Side-chain edits in a nanobody designed against DNA primase DnaG

The target was DNA primase DnaG from Nanoarchaeum equitans, represented by this sequence: MAKFAPVQYKYIIKAEFEIDGIVDREDIIGAIFGQTEGLLGMELDLRELQKQGKLGRIEVEYKRVGNKTIGTITIPTSLKAVETSLIAAAIETVDRVGPAKARFRVKEIVDVRSSKREYIRNRAKELFVQLLSKTAPDIEELRRELEEAYYSKQLIEYGEEKLPAGPLVEKSDEIILVEGRADVVNLVKHGILNVLGMNGINIPKSVVELSKRKKVTLFIDGDRGGELVLRNLLAAGADIDYVAVAPPGREVEELTNKEILKALKSKIPLEQYIKNLRISINNDENKEKYKELLSKVFDTKKAIVFDEQFNIIDEKPLEEIDKLPSAYGIAIDKILDNETYAKIKGKYQLILALDSNVNAQERVITLKDIQ

The starting nanobody, numbered sequentially rather than by an antibody scheme, was: EVQLVESGGGVVQPGGSLRLSCAASGFSFSSYYLYWYRQAAGIERELIASISRGGETNYVDSVKGRFTISRDNSENTMYLQMNSLRAEDTGLYYCAAKSYTYGSRTLYEYWGQGTLVTVSS

Predicted structure:
Amino acid sequence: MAKFAPVQYKYIIKAEFEIDGIVDREDIIGAIFGQTEGLLGMELDLRELQKQGKLGRIEVEYKRVGNKTIGTITIPTSLKAVETSLIAAAIETVDRVGPAKARFRVKEIVDVRSSKREYIRNRAKELFVQLLSKTAPDIEELRRELEEAYYSKQLIEYGEEKLPAGPLVEKSDEIILVEGRADVVNLVKHGILNVLGMNGINIPKSVVELSKRKKVTLFIDGDRGGELVLRNLLAAGADIDYVAVAPPGREVEELTNKEILKALKSKIPLEQYIKNLRISINNDENKEKYKELLSKVFDTKKAIVFDEQFNIIDEKPLEEIDKLPSAYGIAIDKILDNETYAKIKGKYQLILALDSNVNAQERVITLKDIQ
Amino acid sequence: EVQLVESGGGVVQPGGSLRLSCAASGFSFSSYYLYWYRQAAGIERELIASISRGGETNYVDSVKGRFTISRDNSENTMYLQMNSLRAEDTGLYYCAAKSYTYGSRTLYEYWGQGTLVTVSS
Repeated sequence: MAKFAPVQYKYIIKAEFEIDGIVDREDIIGAIFGQTEGLLGMELDLRELQKQGKLGRIEVEYKRVGNKTIGTITIPTSLKAVETSLIAAAIETVDRVGPAKARFRVKEIVDVRSSKREYIRNRAKELFVQLLSKTAPDIEELRRELEEAYYSKQLIEYGEEKLPAGPLVEKSDEIILVEGRADVVNLVKHGILNVLGMNGINIPKSVVELSKRKKVTLFIDGDRGGELVLRNLLAAGADIDYVAVAPPGREVEELTNKEILKALKSKIPLEQYIKNLRISINNDENKEKYKELLSKVFDTKKAIVFDEQFNIIDEKPLEEIDKLPSAYGIAIDKILDNETYAKIKGKYQLILALDSNVNAQERVITLKDIQ
Repeated sequence: EVQLVESGGGVVQPGGSLRLSCAASGFSFSSYYLYWYRQAAGIERELIASISRGGETNYVDSVKGRFTISRDNSENTMYLQMNSLRAEDTGLYYCAAKSYTYGSRTLYEYWGQGTLVTVSS
């Protein structure tokens, strides 16, 4: 490192601590770095941020009172409000210092440089959330809420539908297309600026038109819900070039930088993706059994449960679906919706339905899948 | 080879005194929290005294005021001065040296073999 740049801090985190034991200053500082490691992802690792000059020296003041160590810490940061608030909240999760139990509580985050009105508005919201989360904090949900509020201001609106987009969507020859706003926010957060989101129900005309002018990679969740998005895009006439898929069981909106880059690097041509889907279904040795079971329930207003050999175990009217026993699979004469799924969730490994409006954990096969 | 070796144990009458030593070889105590543990027959090993890298001490109630832990980093040795010994102090005394990572997890942990203290009436 040739020369240190001048440090201009934006925020100062001030926290109190109480430690049920006698510990050294180094142990207090070490616990803060160690117990926050991995909580906020690689980009918000406190030791790395300090190496980069984005996090100042942690200052510790303390007194020994009986067998306890009580004091305060001060952490200056040049990070933005979202990152500073996340780091402050993470410090409250530190519950041990060396051999002793510890409690950390953020007293305030001082805004060194922001306008007074904006600081008061944002800080009051953050303090209120911190108070509510003391009993049962959900750090990932809170992080997403704060990031949504912050990075939403970085997005542009695209087309007549006012679609959420990254700032480079119009200038780039290539577009990454995602399902919704939360996905756009996450990709923009990680530096993917040529991203365009959709608004869910209908495929936007602007997306179809853009897909004919630019190279489009559709980036979908690692479950079966992404398949519906693709089918709707193709039915609307969109020209999708590649498909990237999030890791199994993961959503695009929750991916780390490493996972995003890996998924985009592993994208495959649309034709190959469709072939893989058709090969998976067509190579299923039980495809004809699925057809037979769906045919038996079709237009009967019933549900049938079956074993691993596809022998029928029990059958009941759809109104009594919750009274059916757990089994290998169930076939139902309706579209799988949230109400029905709530009644059968976890009871079966395989669900056969007329169609599906839900992202079930179990394997779902519909009439469309077995044509 | 890394070792901790206790010495100074023996047989003493109630009310007597002993001084235990724990010497380290193969590593330096200066980066470690140091501990004395005691194990009576048929009972799990219990922590009785600790001393931080900076010399701050802590004791369990049963030994407060009677036992004194100290360290001499230049001699790579820790001590336990035991005064006013009681029959219930009988047991194996172990020294331990522990360092901690950022997450307050033990990075290195070394134990001695123990030295027997018998307080007989």

Nothing here was measured, and all structures and outcomes are computed predictions.

Trial 1 made the edit R105P in CDR3 and left predicted binding as poor as before. Neither version could be placed reliably on the target, so there were no contacts to compare. The starting design remained the running best.

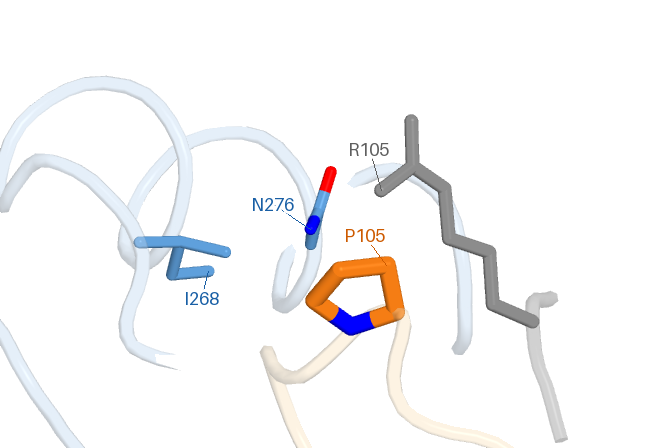
R105P near target I268 and N276, with the old binder overlaid on the new pose, the old side chain in gray, the new one in orange and target residues in blue. Each close-up shows one of several predicted models, with close polar atoms joined by dashes; a bond that most other predictions lack is treated as absent in the text.

Trial 2 combined S104K, R105N and T106P, with no predicted gain in binding. The nanobody still lacked a well-defined position on the target, and the edits were dropped.

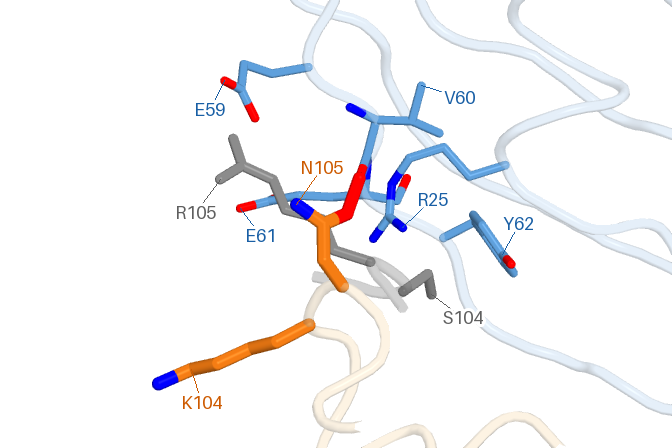
R105N and S104K near target R25, E59, V60, E61 and Y62, with the old binder overlaid on the new pose.

In trial 3, S52R in CDR2 and Y102F in CDR3 gave equally poor predicted binding. No dependable interface emerged, and neither edit was kept.

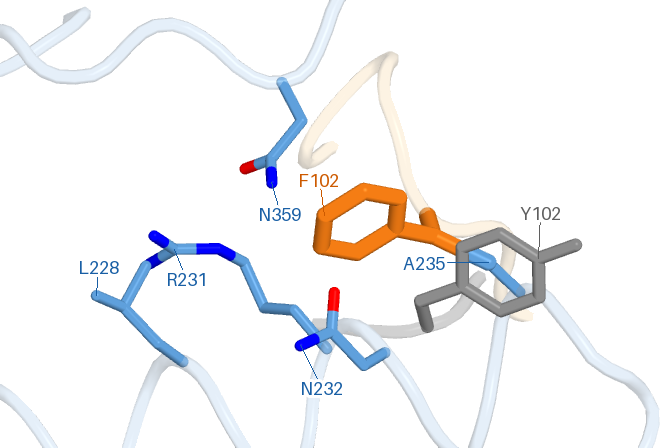
Y102F near target L228, R231, N232, A235 and N359, with the old binder overlaid on the new pose.

Trial 4 paired S104K with R105P and was predicted to improve binding greatly, giving a new running best. The nanobody now took up a defined position, although neither K104 nor P105 made a lasting contact with the target. Proline restricts the backbone, so the pair may have favored a CDR3 shape that let other residues engage. Proline alone had not sufficed in trial 1, nor had the lysine with different neighbors in trial 2.

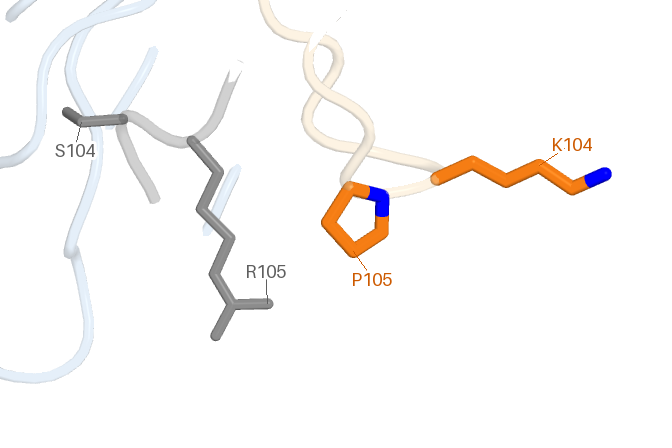
R105P and S104K, with the old binder overlaid on the new pose and no target residue near enough to draw.

Trial 5 introduced Y33F, G54K and K98N, which were predicted to impair binding severely and were discarded. Binder Y33 had rested against target V23, D27 and P99 while hydrogen bonding to D27 and the backbone of D24. The backbone of binder G54 had also bonded to target D24, and binder K98 had lain against target P99. After the edits, no reliable placement remained. Phenylalanine lacks tyrosine's hydroxyl, and lysine may crowd a turn suited to glycine, but no single edit could be blamed.

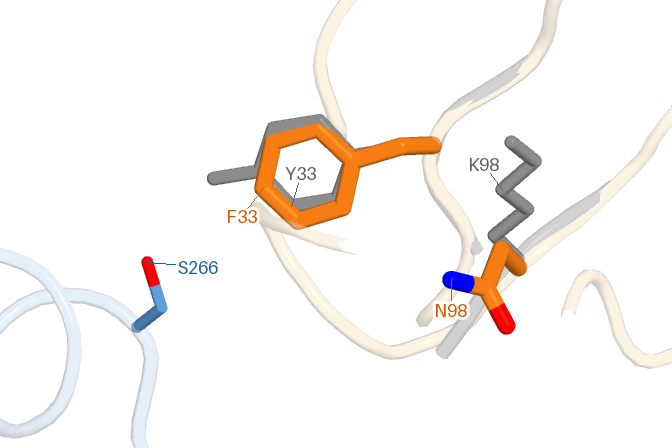
Y33F and K98N with target S266, the old binder overlaid on the new pose.

T106Q, tested alone in trial 6, was predicted to impair binding and was not retained. Neither side chain touched the target consistently, but binder Y102 lost its contact with target Q35 and its hydrogen bond to the backbone of target G98. The effect was probably indirect, transmitted through the shape of CDR3.

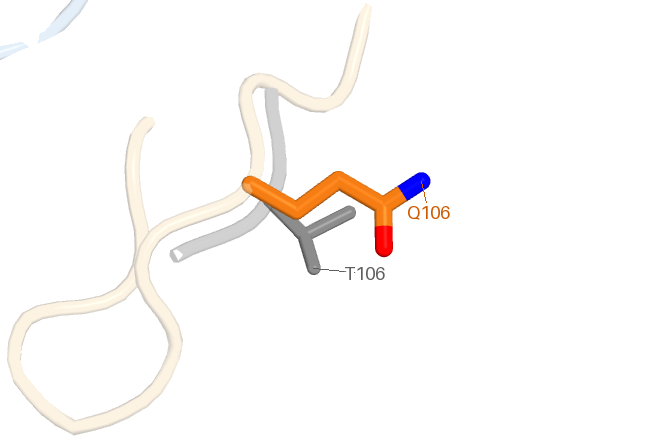
T106Q, with no target residue near enough to draw.

Trial 7 brought together R53H, G54N and Y102Q, and a large impairment of binding was predicted. Previously, the backbones of binder R53 and G54 had hydrogen bonded to target D24, and R53 had formed a salt bridge with target D27. Binder Y102 had covered target helix residues A31, G34 and Q35 and bonded to the backbone of G98. The variant could no longer be placed with confidence, plausibly because it gave up a positive charge, a flexible glycine and an aromatic ring at once. The running best stood.

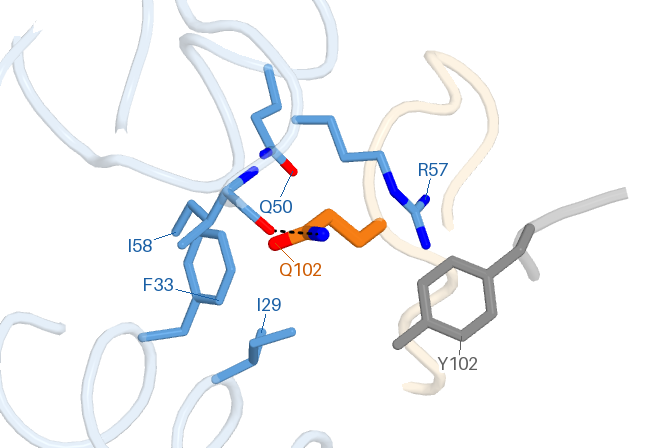
Y102Q near target I29, F33, Q50, R57 and I58, with the old binder overlaid on the new pose.

In trial 8, S52T, N58Y, K104N and T106Q were together predicted to improve binding, and all were carried forward. Binder T52 kept serine's hydrogen bond to target D24 and added packing against I22, V23 and D24, as its extra methyl group might allow. Binder Y58 gave up asparagine's hydrogen bond to target N67 but extended its packing from I22 to G66 and N67. Binder positions 104 and 106 still made no persistent contact. The nanobody also shifted, and its Y102 left target A31, G34 and Q35 to lie against D27 and G30, hydrogen bonding to D27. Fuller coverage of the target loops by CDR2 was a plausible explanation, though no edit was isolated, and T106Q alone had been unfavorable.

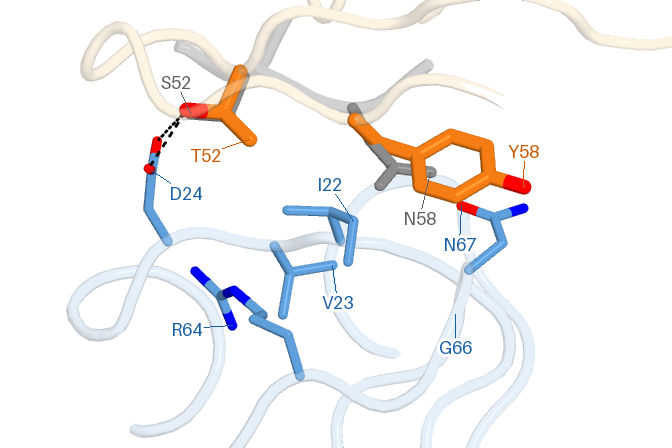
N58Y and S52T with target I22, V23, D24, R64, G66 and N67.

Trial 9 tested G103Y with L107K, and predicted binding was essentially unchanged. Binder G103 had only grazed target G34, whereas Y103 leaned on target R47 and hydrogen bonded to it. Binder L107 had contacted target P99, whereas K107 put a positive charge near target R96. As the nanobody shifted, its E56 and T101 gained packing against target R64 and R96, respectively, and its Y102 exchanged target D27 for R47. Gains and penalties may have cancelled, and the edits were not adopted.

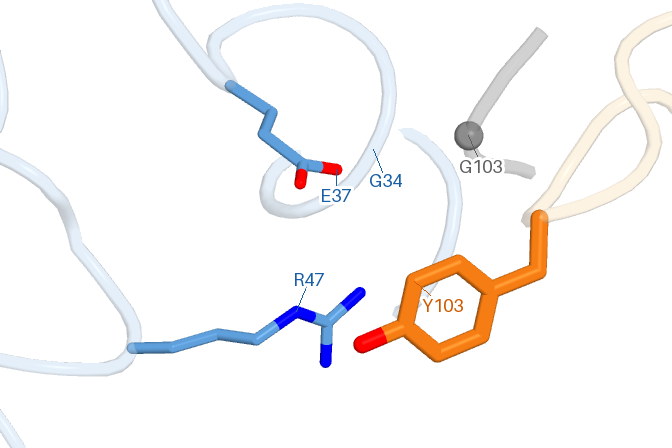
G103Y with target G34, E37 and R47.

Trial 10 applied L34M, N104S and P105R, a set that was predicted to impair binding sharply and was rejected. Binder positions 34 and 104 had no stable target contact before or after. Where P105 had brushed target Q35, R105 formed a salt bridge with target D95 and a hydrogen bond to the backbone of T93, and binder Y102 engaged target R47. However, target D24 lost its packing with binder T52 and its bond to the backbone of binder R53. The new CDR3 contacts apparently did not make up for a loosened CDR2.

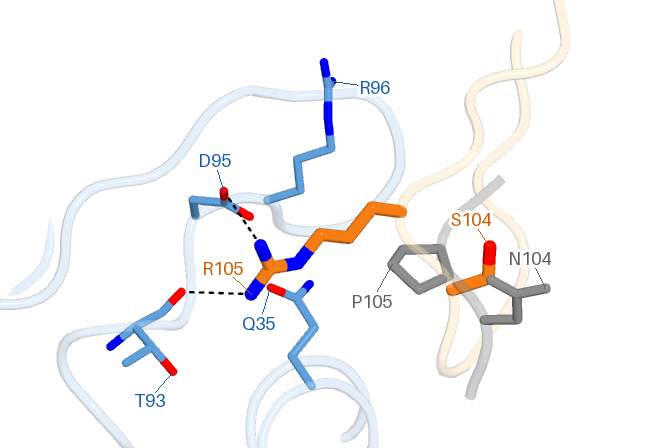
P105R and N104S with target Q35, T93, D95 and R96.

L34M by itself, in trial 11, made little difference to predicted binding and was set aside. Neither leucine nor methionine at this CDR1 position engaged the target. Binder E56 no longer sat close to the like-charged target D24, but this brought no evident benefit.

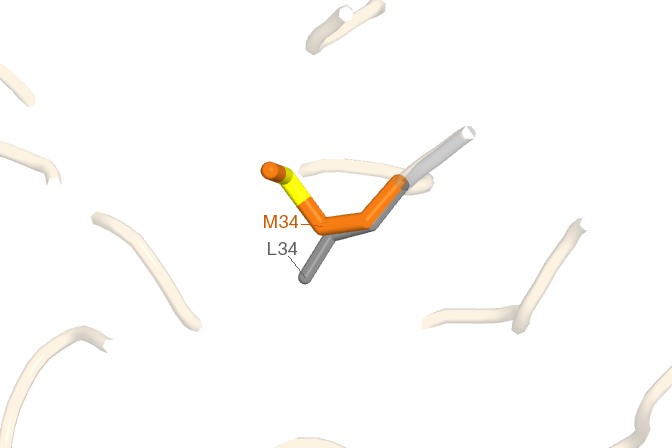
L34M, with the old binder overlaid on the new pose and no target residue near enough to draw.

Trial 12 made N104S and P105R, which were predicted to improve binding and entered the running best. S104, like the asparagine, had no regular target contact, and R105 merely skimmed target Q35, as the proline had. Binder Y102 returned from target D27 to A31, G34 and Q35, and binder E56 was no longer near target D24. Reseating Y102 may have supplied the gain. Both edits restored starting residues, so the pair from trial 4 was dispensable in this background. The same reversions had fared very differently alongside the seemingly neutral L34M, a dependence that direct contacts at position 34 did not explain.

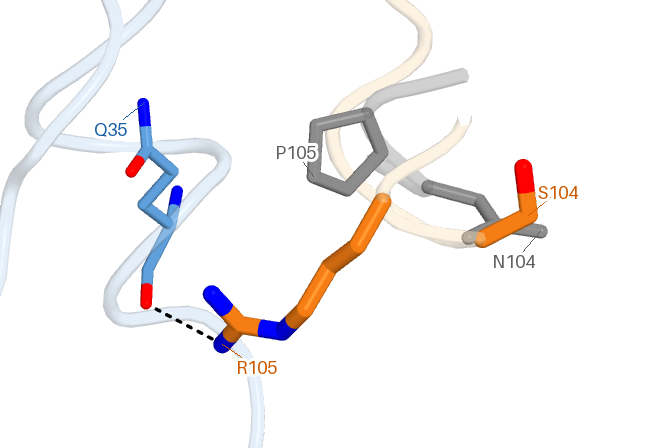
P105R and N104S with target Q35.

In trial 13, the prediction for R53V with Y100H was impaired binding, and the running best was retained. Binder V53 preserved the backbone hydrogen bond to target D24 but could not replace arginine's salt bridge with D27. Binder H100 sat against target R96 and G98, as the tyrosine had, while binder Y102 slid from target A31, G34 and Q35 back to D27. The missing charge pair was a likely cause, though the two edits were not separated.

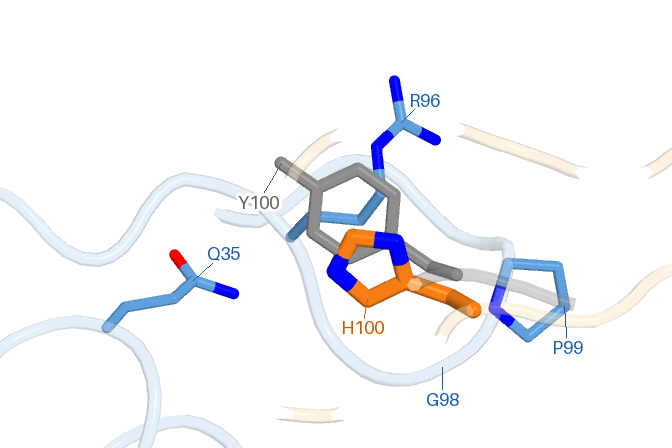
Y100H with target Q35, R96, G98 and P99.

Trial 14 examined L107M, which left predicted binding about level and was not kept. Methionine met target P99 as leucine had, suggesting that either hydrophobic side chain could serve. Binder Y102 lost contact with target G30 at no apparent cost.

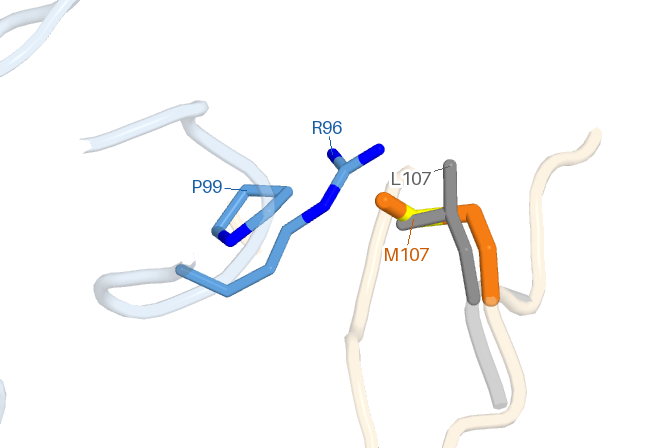
L107M with target R96 and P99.

The best design overall came from trial 12 and differed from the start by S52T, N58Y and T106Q. It had a confidently modelled interface and was predicted to bind far better than the starting nanobody. Its sequence was: EVQLVESGGGVVQPGGSLRLSCAASGFSFSSYYLYWYRQAAGIERELIASITRGGETYYVDSVKGRFTISRDNSENTMYLQMNSLRAEDTGLYYCAAKSYTYGSRQLYEYWGQGTLVTVSS

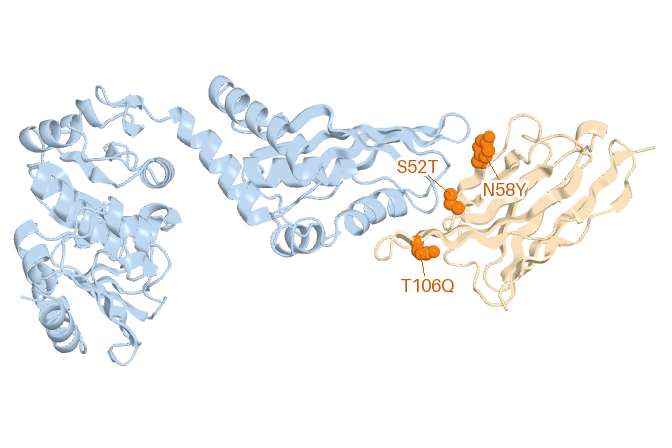
The final complex, with the target in pale blue, the binder in pale orange and side chains that differ from the start as orange spheres.

Taken together, the predictions favored a binder anchored around target D24 and D27. On the nanobody, this meant a tyrosine at 33 for packing and hydrogen bonding, a small hydroxyl-bearing residue such as threonine at 52, an arginine at 53 to pair with D27, and a glycine at 54 offering its backbone to D24. Nearby, binder E56 paired with target R64, and the ring of binder Y58 covered target I22, G66 and N67. In CDR3, the favored arrangement laid Y102 along the target helix at G30, A31, G34 and Q35, set Y100 against target R96 and G98, and placed K98 and a hydrophobic residue at 107 against target P99.

The predictions disfavored sets of edits that removed the partners of target D24 and D27, even when new contacts formed elsewhere. Binder positions 34 and 104 to 106 made little or no contact in the best design, yet their effects depended on the surrounding sequence, so an outcome at these positions should not be assumed to carry over to another background.